A helical minibinder against a rice acyl-CoA-binding protein

The target is acyl-CoA-binding domain-containing protein 2 from Oryza sativa subsp. japonica: MGLQEEFEEFAEKAKTLPDTISNEDKLLLYGLYKQATVGPVTTGRPGIFNLKDRYKWDAWKAVEGKSKEEAMADYITKVKQLLEEASASTS

The starting binder has 75 residues: SNMTPEQEEATLIELLQMALSMLRGAQARLRQLQAAGSSPTTRQYIRETRAAIRYLRSIAREIRAELRRRRAAMQ

Predicted starting complex, target first:
């Protein structure tokens, strides 16, 4: 399976992650996903009145130094880690 | 839509409380991680949690500064 196909597989599996994963992990997945699918940020930083959008933008900005391929790999790794942790907590 | 200055101040207070709540959660998580045994995964989460704490403190500082500016401008 190629990297793009594996990325798409784990993006689909990420939908099954529980809502109880940390805000930090949610934002990391968001940033990696944007870097993997779009590349570096292309917009200006949202203002303080748009704080939820600002958290997302800052998470995306934080990973802008990664290539799209690196972001895909890191996304896959993080989703696998979270799925394993979620499975262990239900057993 | 258009908010009044009073509505904007109330919104900033709400955003500050949300940021402080997230900060308290991250600090509690850091304490739990530091009490756990040492592992590469635990060290990774400690680094990430400390970065989150620094970031949230900067957000709260920014909101407090904006509130001070608005309150100083009022009569």
């Amino acid at each position: 399976m190629g990297l793009q196909e594996e990325f798409e597989e784990f993006a689909e599996k990420a939908k099954t992650l529980p809502d109880t994963i940390s805000n930090e992990d949610k934002l990391l997945l968001y940033g990696l996903y944007k870097q993997a699918t779009v590349g570096p940020v292309t917009t200006g930083r949202p203002g303080i009145f748009n704080l939820k959008d600002r958290y997302k933008w800052d998470a995306w900005k934080a990973v802008e130094g990664k290539s799209k391929e690196e972001a895909m790999a890191d996304y896959i790794t993080k989703v696998k880690q979270l799925l394993e942790e979620a499975s262990a907590s239900t057993s | 839509s258009n908010m009044t200055p009073e509505q904007e101040e109330a919104t900033l207070i709400e955003l500050l409380q949300m940021a402080l709540s997230m900060l308290r959660g991250a600090q509690a998580r850091l304490r739990q991680l530091q009490a756990a045994g040492s592992s590469p995964t635990t060290r990774q989460y400690i680094r990430e949690t400390r970065a989150a704490i620094r970031y949230l403190r900067s957000i709260a500082r920014e909101i407090r500064a904006e509130l001070r500016r608005r309150r100083a401008a009022m009569q």

The site runs from a hydrophobic target loop bearing Ile48 and Phe49, past Leu51, Arg54 and Tyr55, to a polar region around Glu24, Asp25, Gln81 and Glu85. Two binder helices lie across it. All structures, and all effects on binding, are computed rather than measured. Each mutant is built on the best design so far and compared with it.

Predicted binding after E8V+T41S+I63Y remains comparable. Binder Tyr63 keeps isoleucine's contact with target Ile48, adds a hydrogen bond to its backbone and reaches target Leu51. Binder Val8 lies against target Phe49 as glutamate did, and position 41 still only grazes target Gln81. The added contacts bring no net benefit, and the starting design stays.

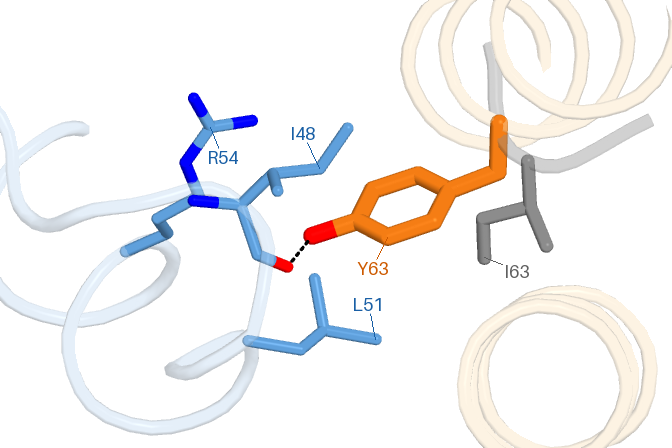
I63Y beside target Ile48, Leu51 and Arg54, with the old side chain gray, the new one orange and target residues blue. In every panel, a dashed line is a polar contact in that particular model; the text goes by what most predictions agree on, which may be fewer bonds.

The likely effect of T11V+A26N+E62F is much weaker predicted binding, with no reliable model of the complex. Phenylalanine cannot replace the salt bridge from binder Glu62 to target Arg54. That is a plausible cause, though the swaps beside target Phe49 and Glu24 may contribute.

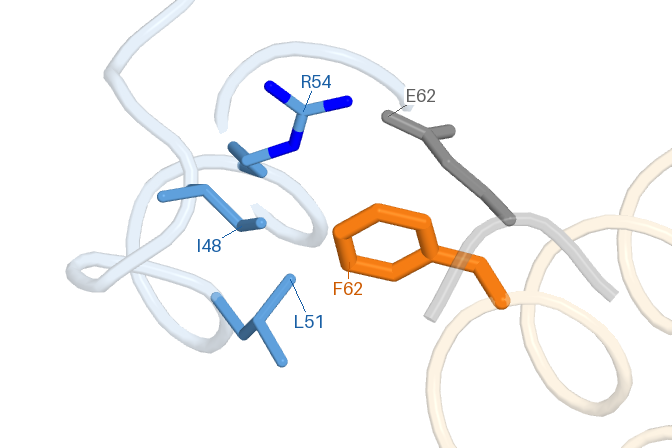
E62F beside target Ile48, Leu51 and Arg54.

For Q44Y+Y45H+E62L, the computed verdict is strongly detrimental, and the binder's placement becomes uncertain. Position 62 again loses its charge, while the shorter histidine may miss binder Tyr45's hydrogen bonds to target Gln81 and Glu85. These effects cannot be separated.

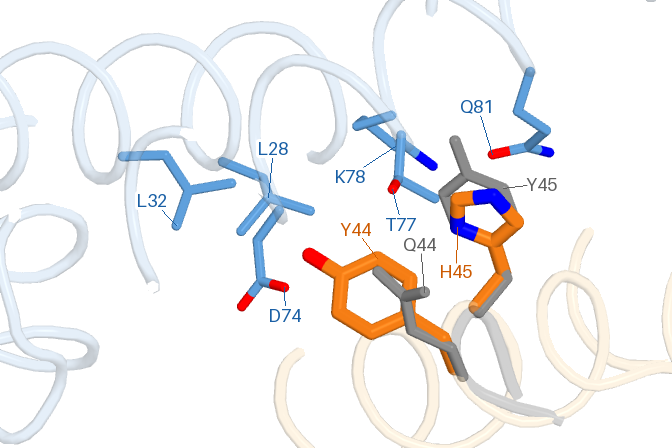
Y45H and Q44Y near target Leu28, Lys78 and Gln81, with the old binder overlaid on the new pose.

L15Y leaves the modelled binder about as sticky as before. Tyrosine preserves leucine's packing against target Phe49 and Leu51 and hydrogen-bonds to the Phe49 backbone. Losses elsewhere, including binder Leu56 against target Tyr55, may offset that bond, and the swap is set aside.

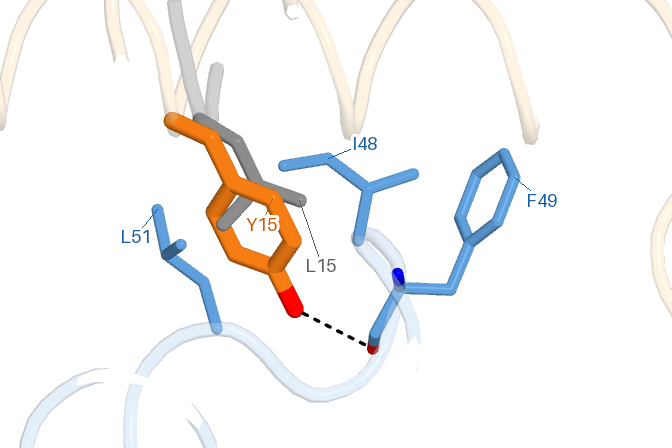
L15Y beside target Ile48, Phe49 and Leu51.

Binding after M22F is predicted to improve. Binder Met22 rests against target Asn23 and Tyr55; phenylalanine keeps both and extends to target Glu24 and Leu27. The broad, rigid ring probably covers this patch better than a flexible chain does. This mutant becomes the best design so far.

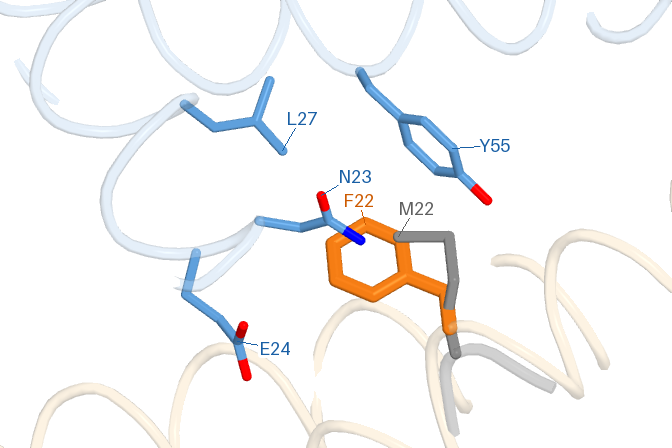
M22F among target Asn23, Glu24, Leu27 and Tyr55.

The expected effect of A52L is slightly weaker binding. Leucine touches target Glu24 just as alanine does, but binder Phe22 loses its contact with that residue. The extra bulk may disturb a close fit, and alanine stays.

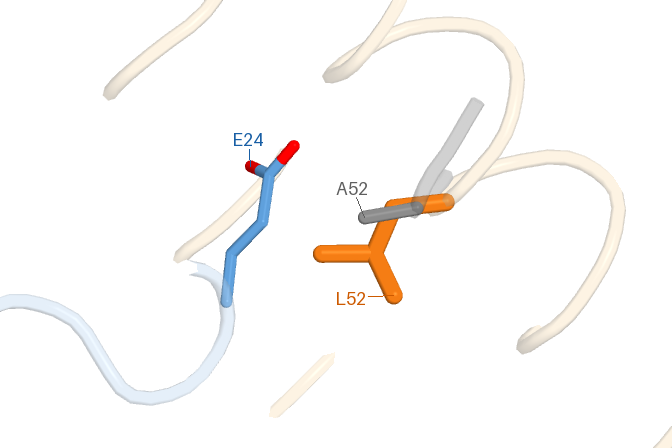
A52L beside target Glu24.

Computation judges R29Y highly detrimental and yields no dependable bound structure. Binder Arg29 hydrogen-bonds to target Ser22 and forms a salt bridge with target Asp25. A neutral ring cannot supply that charge pairing, which probably matters at this acidic patch.

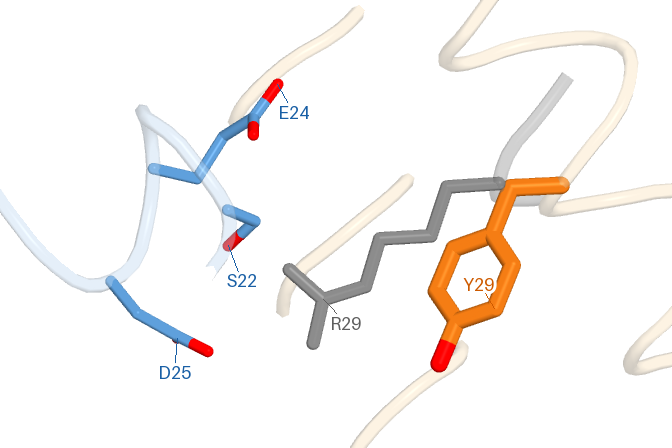
R29Y near target Ser22, Glu24 and Asp25.

R29Q+I63L+A65E makes the binder far less sticky in the prediction, with its position unresolved. Glutamine can form hydrogen bonds but lacks arginine's charge, consistent with a need for a cation at binder position 29. Reshaping binder Ile63 against target Ile48, or adding an acid at the noncontacting position 65, could also contribute.

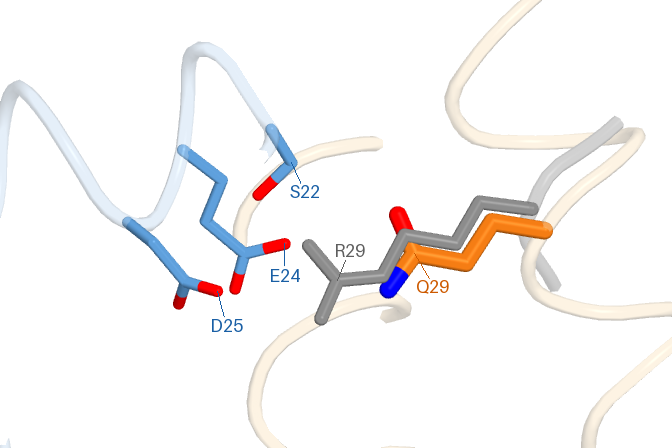
R29Q near target Ser22, Glu24 and Asp25.

Modelled binding after L15Y+M18Q+F22N is about unchanged. Binder Asn22 gives up the ring's packing and merely brushes target Asn23, while binder Gln18 loses methionine's contact with target Lys52. The bond from binder Tyr15 to the target Phe49 backbone, and a new salt bridge from binder Glu62 to target Arg45, may compensate. The mutant is not kept.

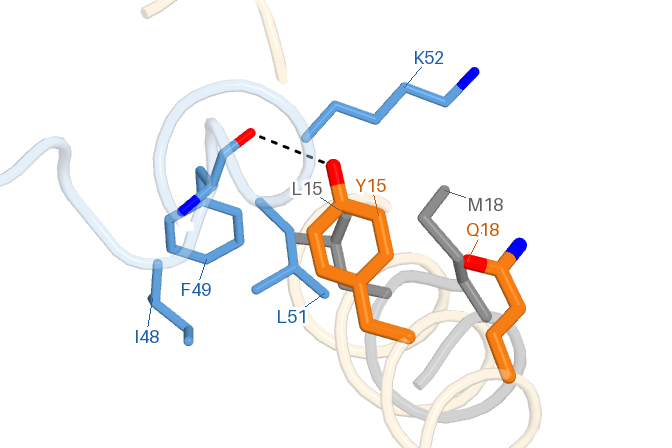
L15Y and M18Q near target Phe49, Leu51 and Lys52.

T11I+L15Y+Y45Q is expected to weaken binding. Binder Tyr15 makes its backbone bond again, but Ile11 hardly reaches target Phe49. Binder Gln45 keeps only part of tyrosine's role, losing the hydrogen bond to target Gln81 and the packing against Glu85. These losses, with reduced packing by binder Phe22, may explain the decline.

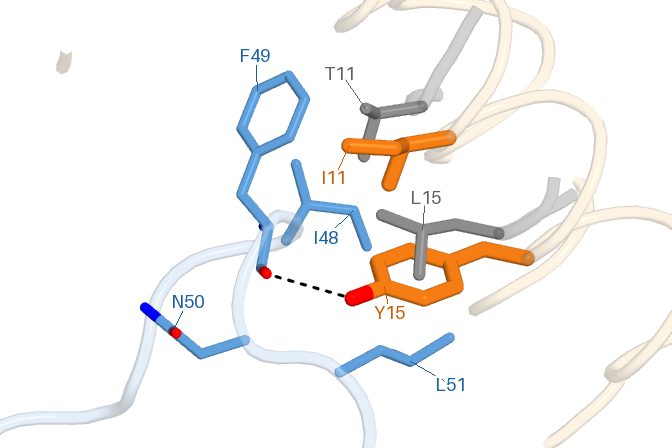
L15Y and T11I near target Ile48, Phe49, Asn50 and Leu51.

The computed verdict on I59L is severely detrimental, with no trustworthy docking. Binder Ile59 sits against target Tyr55. Leucine has the same size and similar hydrophobicity but branches farther from the backbone, so shape may be critical, although the contact alone does not explain so large a loss.

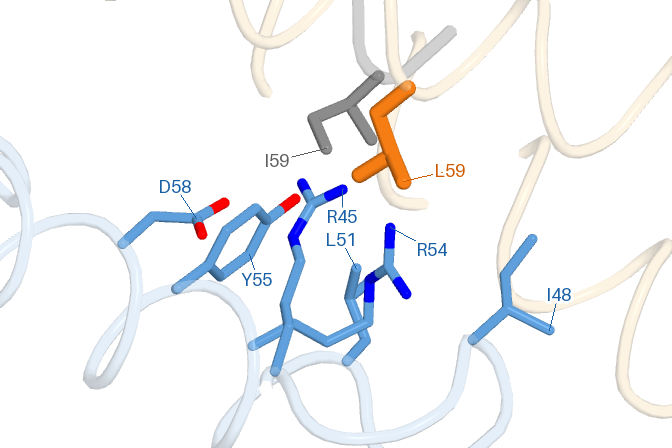
I59L among target Leu51, Arg54, Tyr55 and Asp58.

Q44N+L56H+R70W renders the modelled binder much less sticky. Binder His56 keeps leucine's packing against target Tyr55 and adds hydrogen bonds to it and to target Glu24, yet these may not repay the cost of burying a polar ring. Binder Asn44 also loses glutamine's bond to target Gln81, and Trp70 finds no lasting partner, so the cause is uncertain.

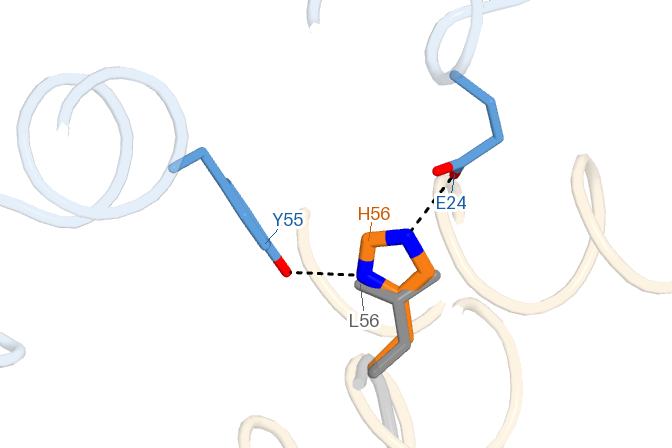
L56H beside target Glu24 and Tyr55.

Predicted binding after F22M+Q44E+I59V deteriorates sharply, leaving no convincing complex. The binder loses its ring at 22, trades the amide bonded to target Gln81 for an acid, and shortens Ile59. The result fits a strict shape requirement at 59 without isolating it.

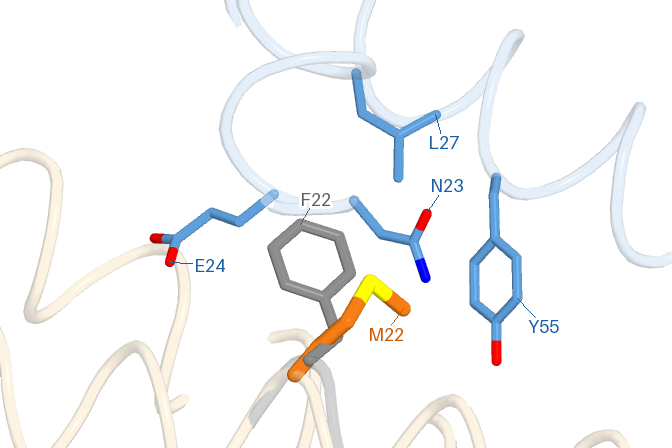
F22M among target Asn23, Glu24, Leu27 and Tyr55, with the old binder overlaid on the new pose.

The expected effect of E8K+L15Y+Y45R is stronger binding. Binder Arg45 exchanges tyrosine's hydrogen bonds for salt bridges to target Asp25 and Glu85, despite the like charge of nearby target Lys78. Binder Lys8 still lies against target Phe49, and Tyr15 bonds to that residue's backbone. Since L15Y alone was neutral earlier, the new charge pairing is a plausible, unproven explanation. All three swaps are carried forward.

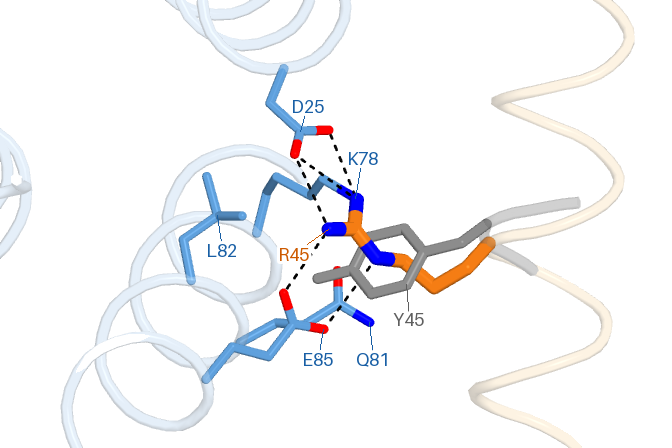
Y45R near target Asp25, Lys78, Gln81 and Glu85.

Computation rates L56F+S58R+R70V slightly beneficial. Binder Leu56 by now only skims target Tyr55, whereas phenylalanine presses against target Glu24, Leu27 and Tyr55. Binder Glu62 also gains a salt bridge to target Arg45. The benefit may be limited because binder Arg58 approaches that same positive residue and Val70 loses arginine's contact with target Phe49. This mutant becomes the best design so far.

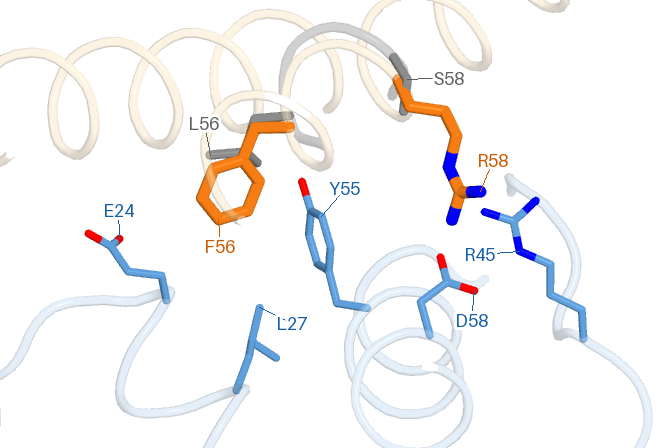
L56F and S58R near target Glu24, Leu27, Arg45 and Tyr55.

K8D+Y15M+R45Y is predicted to make the binder less sticky. Binder Tyr45 hydrogen-bonds to target Glu85 but forfeits the salt bridges, and binder Met15 loses both packing and hydrogen bonding with target Phe49. Binder Asp8 still touches Phe49. The result suggests value in the replaced residues without showing which matters most.

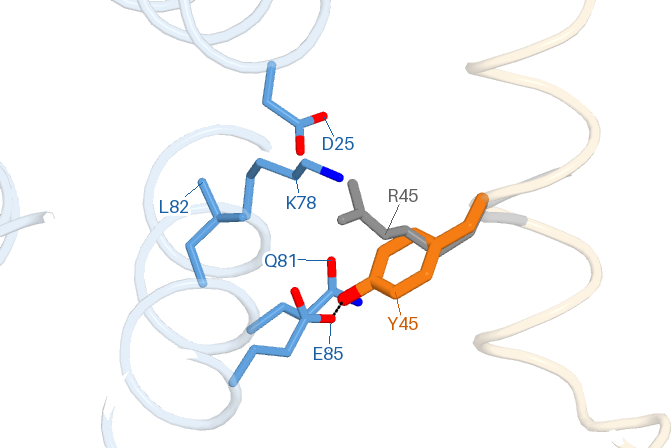
R45Y near target Asp25, Lys78, Gln81 and Glu85.

Computed binding after K8L remains comparable. Leucine rests against target Phe49 as lysine does, suggesting that this contact needs no positive charge. Lysine is retained.

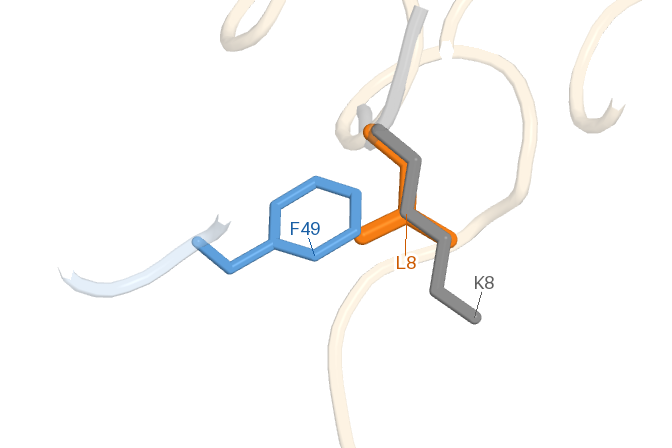
K8L beside target Phe49.

The best design overall carries E8K+L15Y+M22F+Y45R+L56F+S58R+R70V, has a confidently modelled interface and is predicted to bind far better than the start: SNMTPEQKEATLIEYLQMALSFLRGAQARLRQLQAAGSSPTTRQRIRETRAAIRYFRRIAREIRAELRRVRAAMQ

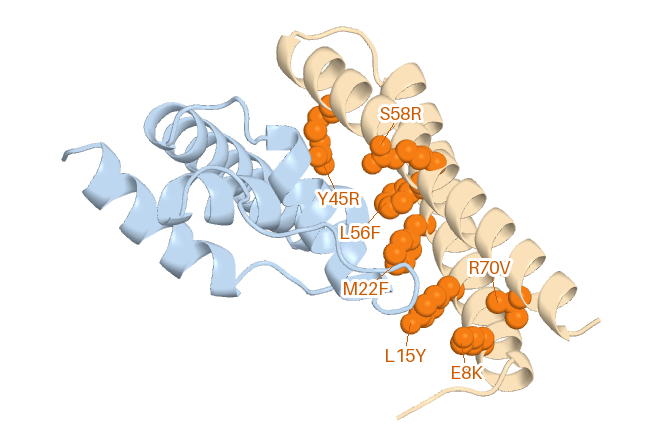
The final complex, with the target pale blue, the binder pale orange and side chains that differ from the start as orange spheres.

The predictions favor a hydrophobic center flanked by complementary charges. Binder Arg29 and Arg45 face the target's acidic Glu24, Asp25 and Glu85, while binder Glu62 pairs with target Arg45 and Arg54. Of these binder positions, only 29 is tested by a lone swap. In the center, the models prefer binder Phe22, Ile59 and, more tentatively, Phe56 around target Tyr55, with a small alanine at 52. The target's Phe49 loop is more accommodating, accepting leucine or tyrosine at binder position 15 and varied side chains at 8.

The predictions argue against removing the charge at binder position 29 or 62, reshaping Ile59 or enlarging Ala52. They also give little reason to trade hydrophobic side chains for extra hydrogen bonds alone.